How a nanobody's loops meet the RNase P protein: a walk through successive variants

The target is the protein component of bacterial ribonuclease P, from the Terrabacteria group, and the sequence shown may be one domain of it. In bacteria, this small protein helps an RNA enzyme trim precursor tRNAs.

Target sequence: MNRKYSLKKNRDIEKLIQAKHSVGNKYYAIYYQSGDLKIAVSPSRKIKSAVARNYEKRVAKEILRPLLPNLSGITMLLIIKNTVQELSFIEKKDQIEFLIKKIIKEKK

The site on the target is mostly helical, with K108 in a loop. It is rich in lysine (K93, K101, K102, K105, K108), and two acids, D94 and E97, sit among those positive charges. Greasy side chains (L67, I90, F98, I100, I104) offer places for a binder to bury hydrophobic surface. A good binder therefore has to satisfy charge and grease side by side.

The binder is a nanobody, a single antibody domain that reaches its target mainly through three loops: CDR1, CDR2 and CDR3. Residues are numbered sequentially along each chain, not by an antibody scheme.

Starting binder: QVQLQESGGGLVQAGGSLRLSCAASGRDSDLFDMGWFRQAPGKEREFVAAIKSLSGDTKYVDSVKGRFTISRDNSKNTVYLEMNSLKPEDTAVYYCGAQWYPTSSSLSASKIEYWGQGTQVTVSS

This is the structural model for those sequences.
């Protein structure tokens, strides 16, 4: 994913969580608001291995990359829950896409 | 509350081409994954091709790979099926279907929420 879309500041991430616009399921949660297209991906600390956390972060960013044209005007934080370790790559892709559909529908 | 209208069917000689269209309308119709199914006389409705609404990824049944192309024009909210090198066994009523819940596999007829009326494709030998 292009670095120009990365949301980096902790205070901006905290503001997203406090804004209370969110969608989620067993595997992921997304906090979002209107703004420049910026994305942060945060694996849960319940994923104990740093290798596993980095892997899940990389996978989520790869799944989000083709969806970015649909996300203009959205600043978002994607939280990765430890349950994603139950899923194949294809299943992770479907779960993230479902939440993105919900966000786009809500913004209309 | 999604409405689907197919068009473009007809009679064509083996080896010929047709383009089917599926115009979608209604609330959130642009967010549905879309696909084509076909049903020959005495057979069950079978998956042909699908296109995902957000990623644009496509899937095809093996028997049509390399001959059929699914595409989507977002400005017209219309999905197309370009059918080339048609064979008599492609003869069927072709249905457009819309599915909300994403799947990376082929669309399932049992999960389709909205169907079009169908358009007849007849390929003569």
């Amino acid at each position: 994913m292009n670095r120009k879309y990365s949301l980096k500041k902790n205070r901006d991430i905290e503001k997203l969580i406090q804004a209370k616009h969110s969608v989620g399921n067993k595997y992921y949660a997304i906090y979002y608001q209107s703004g420049d297209l910026k994305i942060a991906v945060s694996p849960s600390r319940k994923i104990k291995s740093a290798v596993a956390r980095n892997y899940e972060k990389r996978v989520a960013k790869e799944i989000l990359r083709p969806l970015l044209p649909n996300l203009s005007g959205i600043t978002m934080l994607l939280i990765i829950k430890n349950t994603v370790q139950e899923l194949s790559f294809i299943e992770k892709k479907d779960q993230i896409e479902f939440l993105i559909k919900k966000i786009i529908k809500e913004k209309k | 509350q999604v409405q689907l209208q197919e068009s473009g069917g007809g009679l064509v000689q083996a080896g010929g081409s047709l383009r089917l269209s599926c115009a979608a309308s209604g609330r959130d119709s642009d967010l549905f994954d879309m696909g084509w199914f076909r049903q020959a006389p005495g057979k069950e409705r079978e998956f042909v091709a699908a296109i995902k609404s957000l990623s644009g990824d496509t899937k095809y049944v093996d028997s049509v790979k390399g001959r059929f192309t699914i595409s989507r024009d977002n400005s017209k909210n219309t999905v197309y099926l370009e059918m080339n090198s048609l064979k008599p066994e492609d003869t069927a009523v072709y249905y457009c279907g819309a599915q909300w819940y994403p799947t990376s596999s082929s669309l399932s007829a049992s999960k389709i929420e909205y169907w079009g009326q169908g358009t007849q494709v007849t390929v003569s030998s």

Everything below is computed, structures and outcomes alike: a model judges each interface, and nothing has been measured. Each variant carries one or two mutations and is compared with the parent, the best design so far. A variant predicted to do better becomes the next parent.

1. What happens to predicted binding with K52Y, a CDR2 mutation, is that it goes down. In the parent, K52 forms a salt bridge with the target's E97. Y52 finds no steady partner on the target, and the neighboring L54 loses its contact with the target's I104. A plausible reading is that a large aromatic side chain suits this spot poorly. The parent is unchanged.

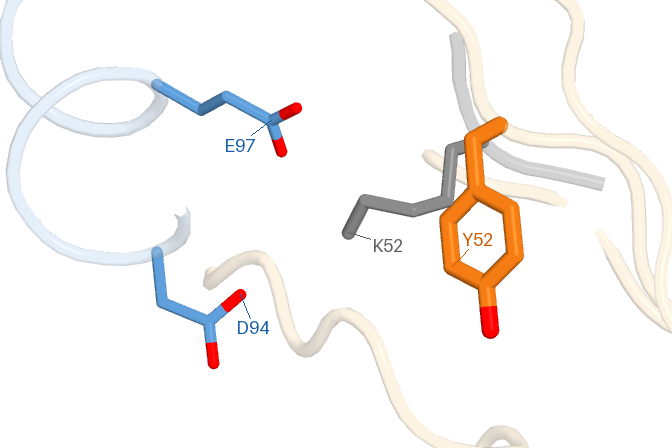
K52Y in close-up, with the old side chain in gray, the new one in orange and the target's D94 and E97 in blue. Only one of the repeated predictions is pictured each time, with dashes for its possible hydrogen bonds; the text goes by what most predictions agree on, which may be fewer bonds.

2. With L54D (CDR2) and Y101L (CDR3) in place, the binder appears to underperform the parent by a wide margin, according to the model. L54 rests against the target's N70, I100, K101 and I104, and its backbone hydrogen-bonds to N70; Y101 sits against F98. The model does not place the variant reliably, so its new contacts cannot be read. A charged aspartate is probably a poor match for a partly greasy surface, but the two mutations share the blame. The parent stays.

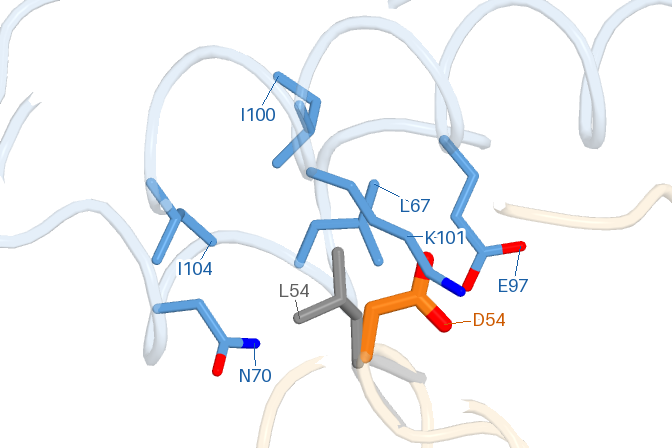
L54D laid onto the earlier design's pose, with the target's L67, N70, E97, I100, K101 and I104.

3. After L54E (CDR2) and S104N (CDR3), the predicted affinity for the target is much lower. L54 has the greasy contacts just described. S104 touches the target's I90 and hydrogen-bonds to D94 through both its backbone and its side chain. Again the model settles on no dependable arrangement. Glutamate, like aspartate, brings charge to a hydrophobic position, which may be part of the problem, though S104N could contribute too. The parent carries on as before.

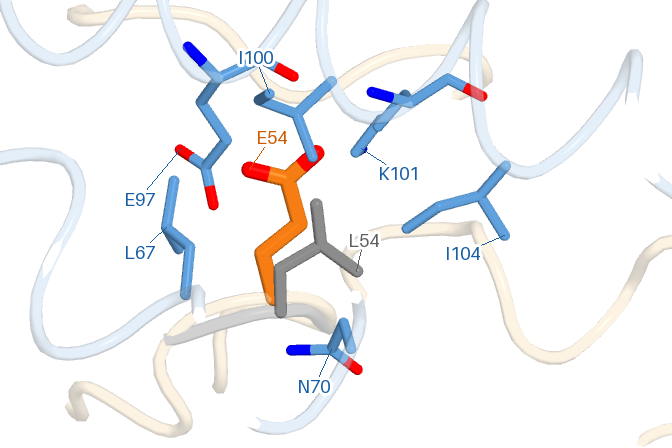
L54E laid onto the earlier design's pose, with the target's L67, N70, E97, I100, K101 and I104.

4. What happens to predicted binding with D33T (CDR1) and Y101V (CDR3) is that it goes down sharply. D33 forms a salt bridge with the target's K101, while lying uncomfortably close to the like-charged E97. Y101 sits against F98. The variant's pose is too uncertain to show what replaces these contacts. Threonine cannot supply D33's negative charge, and valine lacks tyrosine's ring; either loss could matter, and this pair cannot say which. Neither mutation is kept.

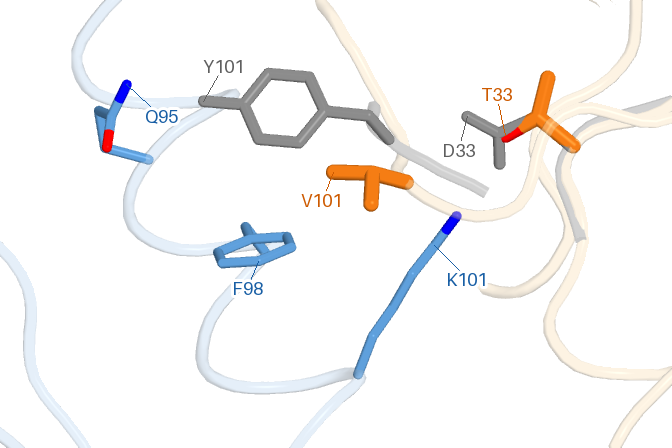
D33T and Y101V laid onto the earlier design's pose, with the target's Q95, F98 and K101.

5. With D33S (CDR1) and T103R (CDR3) in place, the binder appears, in the model's view, to fall far short of the parent. D33 is the partner of the target's K101, whereas T103 only grazes D94. On paper, a positive arginine near D94 might look attractive, but the model gives no trustworthy pose in which to see such a pairing. Serine, like threonine, removes the charge that faces K101, which is a likely contributor, though T103R is not cleared. The parent holds.

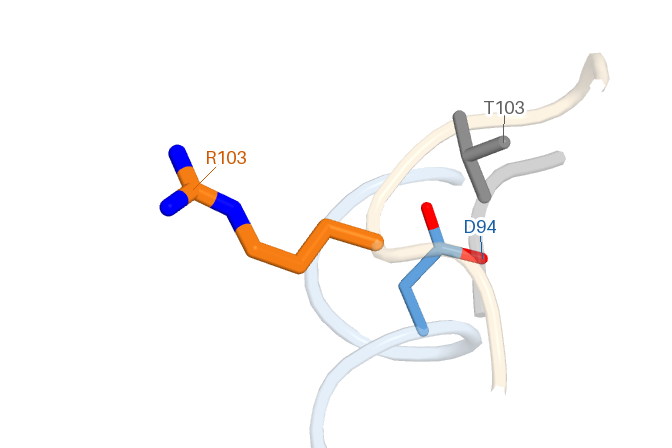
T103R laid onto the earlier design's pose, with the target's D94.

6. After W100F, in CDR3, the predicted affinity for the target is higher. W100 lies against the target's K101 and K105, and its backbone hydrogen-bonds to K101. F100 keeps that backbone bond and the contact with K101, gives up K105, and gains contact with F98. The smaller ring may simply fit better here, where it meets another aromatic residue. W100F is carried forward, so the parent now has F100.

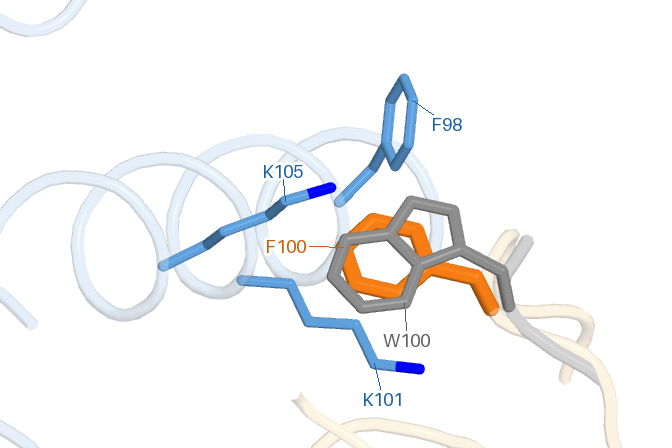
W100F in close-up, with the target's F98, K101 and K105.

7. What happens to predicted binding with D28S (CDR1) and K52G (CDR2) is that it goes up. In the parent, D28 touches the target's K105 and forms salt bridges with K105 and K108, while K52 pairs with D94 and E97. S28 keeps only the contact with K105, and G52 has no steady contact at all. Elsewhere, S53 gains a hydrogen bond to K101, F100 reaches K102, and Y101 reaches D94. These gains may outweigh the lost charge pairs, but the credit cannot be divided between the mutations. Both join W100F in the new parent.

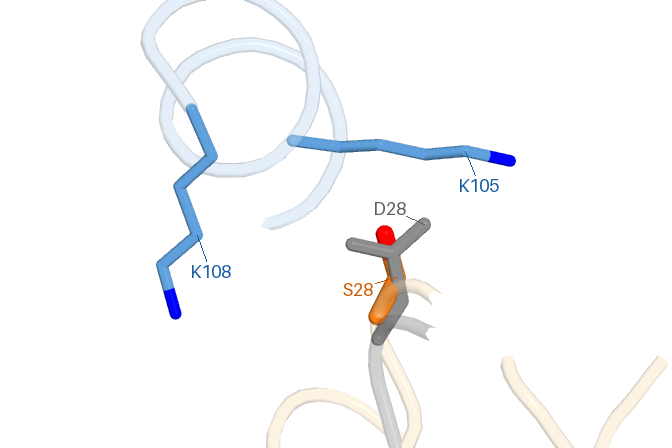
D28S in close-up, with the target's K105 and K108.

8. With L31W (CDR1) and S105F (CDR3) in place, the binder appears to do far worse than the parent, by the model's estimate. L31 nestles against the target's I104 and K105, and its backbone hydrogen-bonds to K101. S105 touches I90 and hydrogen-bonds to D94 through both backbone and side chain. The variant has no pose worth interpreting. Both mutations put a bulky ring where a smaller side chain sat, so crowding is a fair guess, but the pair alone cannot locate it. The parent is retained.

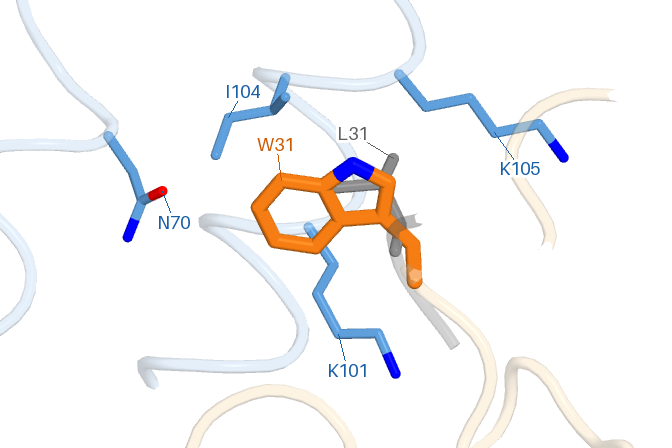
L31W in close-up, with the target's N70, K101, I104 and K105.

9. After L31W alone, the predicted affinity for the target is much lower. L31's role is unchanged: side-chain contact with the target's I104 and K105, and a backbone hydrogen bond to K101. The pose is once more unreliable. This variant shows that tryptophan at position 31 is enough for a large predicted loss, though it says nothing either way about S105F. Since tryptophan is also hydrophobic, its size is the likelier difficulty. The parent keeps L31.

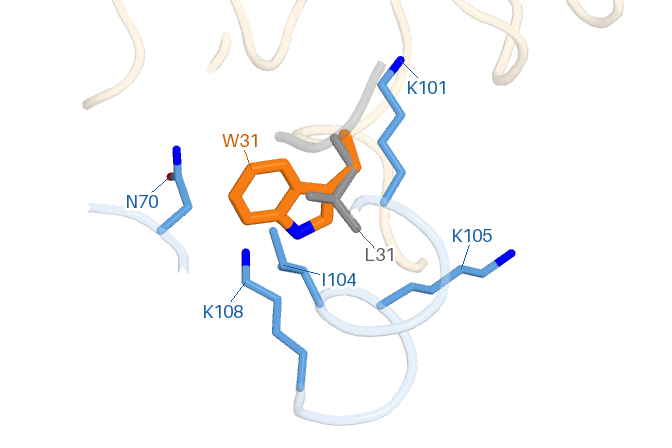
L31W in close-up, with the target's N70, K101, I104, K105 and K108.

10. What happens to predicted binding with L54N, in CDR2, is that it drops a long way. In the current parent, L54 sits against the target's L67, N70, K101 and I104. The model cannot position the variant with any assurance. Here position 54 is tested alone, and the replacement is polar but uncharged. The inference is that this spot wants a greasy side chain, and that avoiding charge is not enough. The parent keeps L54.

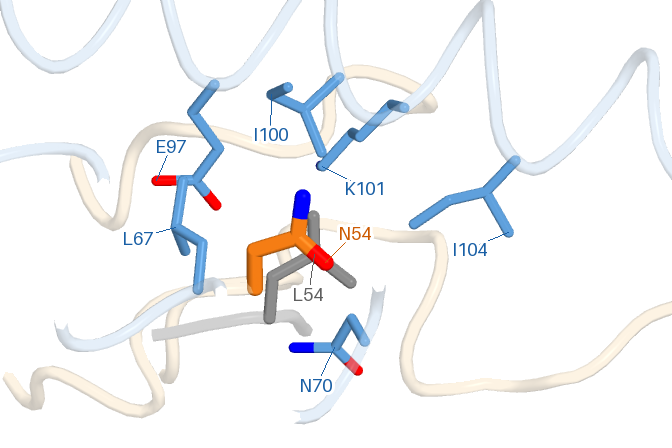
L54N laid onto the earlier design's pose, with the target's L67, N70, E97, I100, K101 and I104.

11. With D33E (CDR1) and Y101N (CDR3) in place, the binder appears to trail the parent badly, as modelled. D33 still bridges to the target's K101 with E97 close by. Y101 touches D94 and F98 and hydrogen-bonds to Q95. No clear picture of the variant's contacts emerges. Glutamate keeps the negative charge but is longer, and asparagine is polar but lacks the ring. Either change could hurt, and the pair leaves the question open. The parent remains.

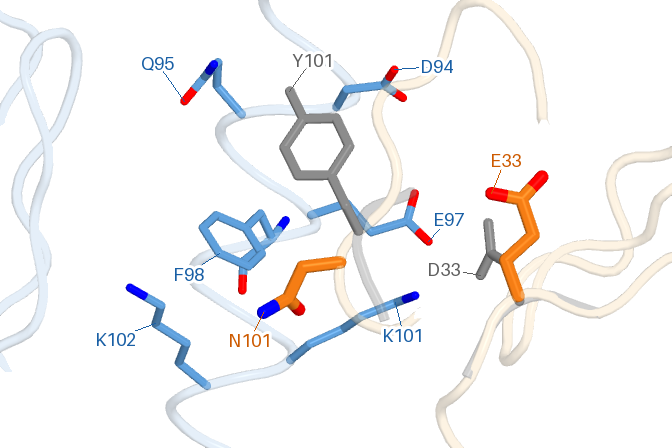
D33E and Y101N laid onto the earlier design's pose, with the target's D94, Q95, E97, F98, K101 and K102.

12. After S28W (CDR1) and S104D (CDR3), the predicted affinity for the target is lower. W28 makes more contact than S28 did: it touches the target's K105 and K108, and its side chain hydrogen-bonds to the backbone of K105. S104 had hydrogen bonds to K93 and D94; D104 bridges to K93 and keeps the backbone bond to D94, but now lies near two like charges, D94 and E97. That repulsion may explain the drop, though S28W is not ruled out. The parent stands.

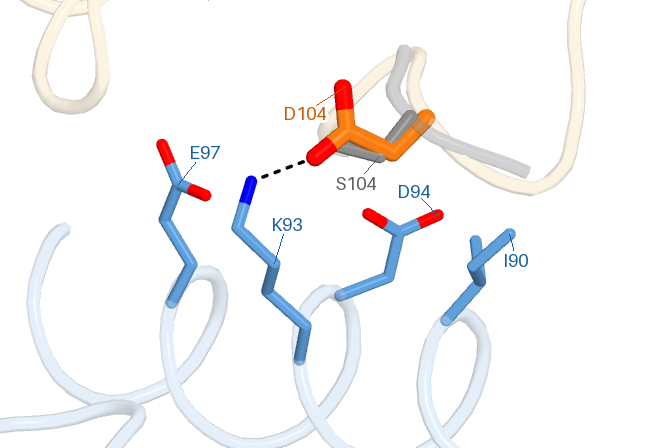
S104D in close-up, with the target's I90, K93, D94 and E97.

13. What happens to predicted binding with F100W, which restores the original CDR3 residue, is that it goes down steeply. F100 touches the target's F98, K101, K102 and K105, with a backbone hydrogen bond to K101. W100 retains all of this except K102, and Y101 loses its contact with D94. Those losses look too small to account for such a fall. Tryptophan's extra size may fit less well, in keeping with the gain predicted for the reverse change. F100 stays in the parent.

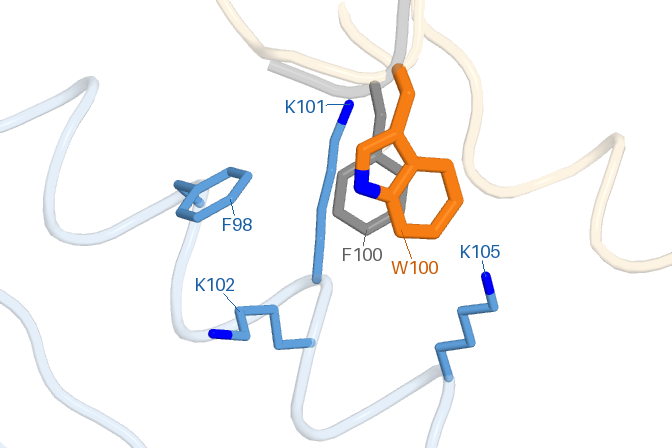
F100W in close-up, with the target's F98, K101, K102 and K105.

14. With D57Y, in CDR2, in place, the binder appears to match the parent in the prediction. D57 forms a salt bridge with the target's K93, and Y57 merely brushes that lysine. Losing a charge pair without a predicted penalty suggests that this bridge adds little overall. A tie does not displace the parent, which keeps D57.

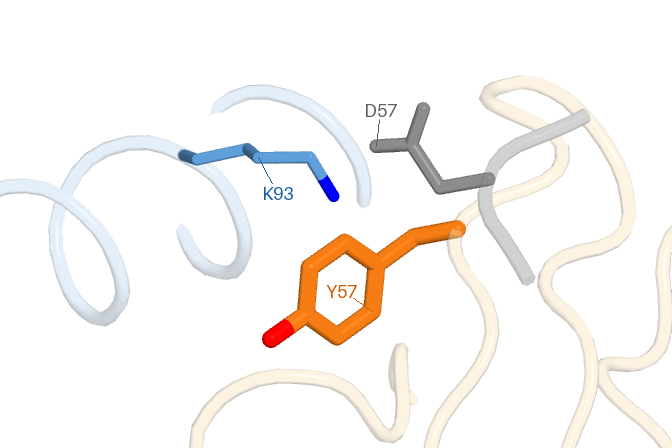
D57Y in close-up, with the target's K93.

15. After S28P (CDR1) and F100A (CDR3), the predicted affinity for the target is far lower. S28 touches the target's K105. F100 meets F98, K101, K102 and K105, and its backbone bonds to K101. The modelled pose is too shaky to show what survives. Alanine removes the whole aromatic ring, a probable source of trouble, but S28P changes at the same time and could share in it. The parent is kept.

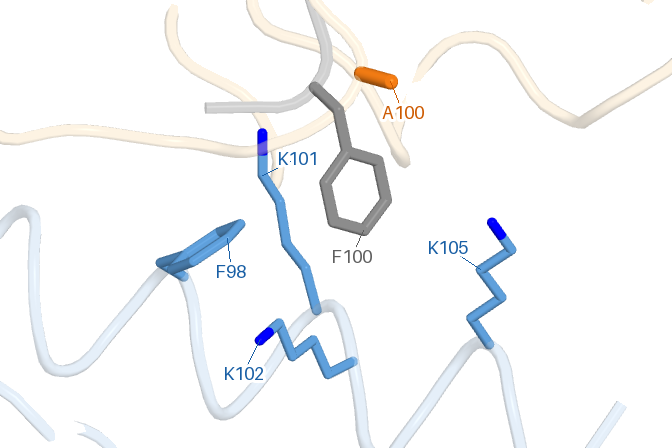
F100A laid onto the earlier design's pose, with the target's F98, K101, K102 and K105.

16. What happens to predicted binding with F32M, in CDR1, is that it stays put. F32 makes only slight contact with the target's K101, and M32 does the same. One hydrophobic side chain replaces another at a spot with little direct contact, so a neutral result is unsurprising. The parent keeps F32.

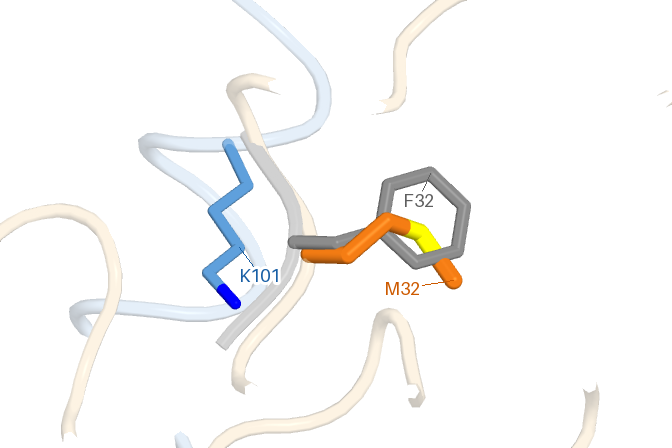
F32M in close-up, with the target's K101.

17. With Y101G and S104F, both in CDR3, in place, the binder appears to perform on a par with the parent, as predicted. Y101 touches the target's D94 and F98 and hydrogen-bonds to Q95; G101 just skims F98. S104 gives up its bonds to K93 and D94, and F104 has only light contact with D94. L54 also loses I104, and P102 trades E97 for Q95, while S55 gains a hydrogen bond to K93. The few gains may offset some of the losses, but the contacts do not really explain a tie. The parent is unaltered.

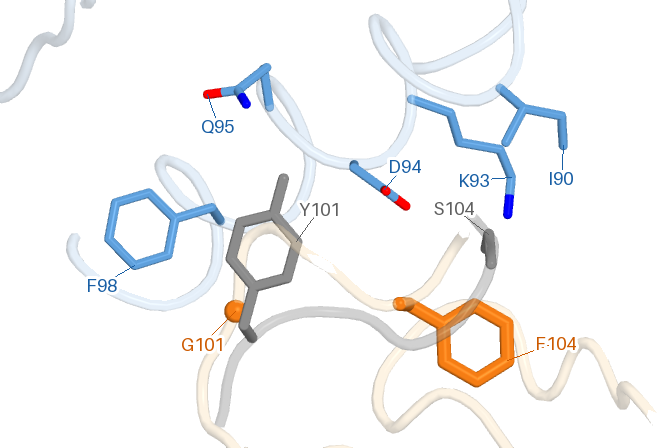
Y101G and S104F in close-up, with the target's I90, K93, D94, Q95 and F98.

18. After F32S (CDR1) and P102M (CDR3), the predicted affinity for the target is much lower. F32 has only its light contact with the target's K101, whereas P102 sits against D94, E97 and F98. No reliable pose is available for comparison. Serine gives up hydrophobic character at 32, and methionine replaces a compact proline at 102; either could be responsible. The parent retains both original residues.

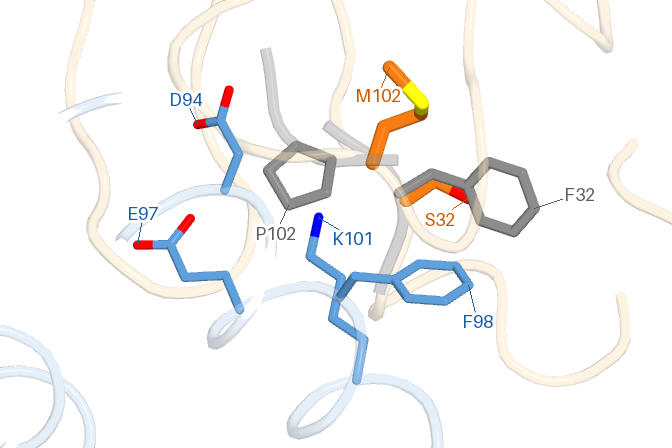
F32S and P102M in close-up, with the target's D94, E97, F98 and K101.

19. What happens to predicted binding with D57W, in CDR2, is that it goes down. The salt bridge from D57 to the target's K93 gives way to glancing contact with K93 and E97. S53 also loses its hydrogen bond to K101, and Y101 its contact with D94. Because tyrosine was tolerated here, the lost bridge alone is a weak explanation; tryptophan's greater bulk may be what disturbs the neighbors. D57 remains.

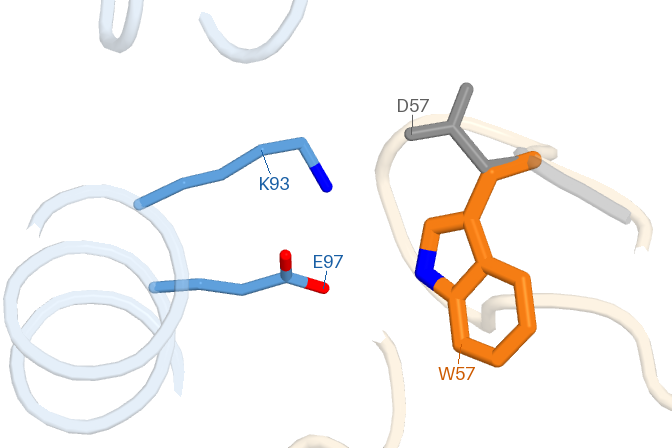
D57W in close-up, with the target's K93 and E97.

The overall best is thus the parent that emerged from the seventh variant, carrying W100F, D28S and K52G. It is predicted to bind far better than the starting design, and the model is confident of its interface.

Final binder: QVQLQESGGGLVQAGGSLRLSCAASGRSSDLFDMGWFRQAPGKEREFVAAIGSLSGDTKYVDSVKGRFTISRDNSKNTVYLEMNSLKPEDTAVYYCGAQFYPTSSSLSASKIEYWGQGTQVTVSS

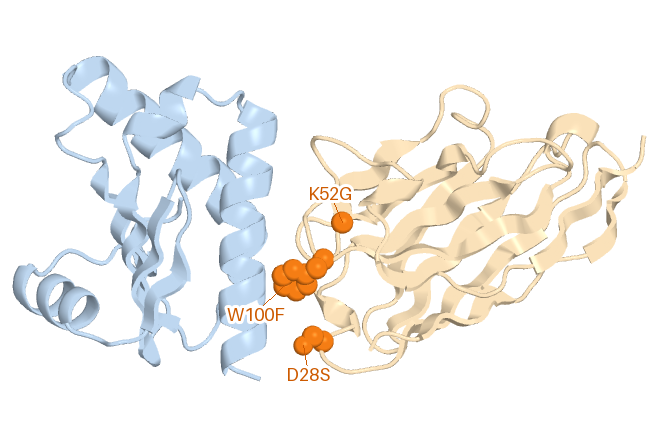
The whole final complex, with the target in pale blue, the binder in pale orange and the side chains that differ from the start as orange spheres.

What does this target want from a binder? The predictions favor a greasy, moderate-sized side chain at two positions above all. At 54, leucine meets L67, N70, K101 and I104 on the target; asparagine alone brings a large predicted loss, and both acids do badly in company. At 31, leucine fits beside I104 and K105, while tryptophan does not. Position 100 favors phenylalanine, which meets F98 and the lysines around it; tryptophan is worse in both directions tested, and alanine fares badly alongside another mutation.

Charge helps selectively. D33 faces K101, and every variant that changes it falls far behind, but always with a second mutation, so keeping aspartate is prudent, not proven. D30 pairs with K108 and was never varied. The bridge from D57 to K93 seems dispensable, since tyrosine is tolerated, though tryptophan is not. Small residues at 28 and 52 came with a gain as a pair, despite lost salt bridges, while tyrosine at 52 is unfavorable.

Around D94, the serines at 104 and 105 offer small, hydrogen-bonding side chains. An added acid at 104 is best avoided, because D94 and E97 are already close. The evidence at 101, 102 and 105 comes only from paired mutations, and glycine at 101 was tolerated in one of them, so those positions remain open questions. The overall advice is to fill the greasy patches with side chains of modest size, to place negative charge opposite lysines and away from D94 and E97, and not to assume that more bulk or more salt bridges will mean tighter predicted binding.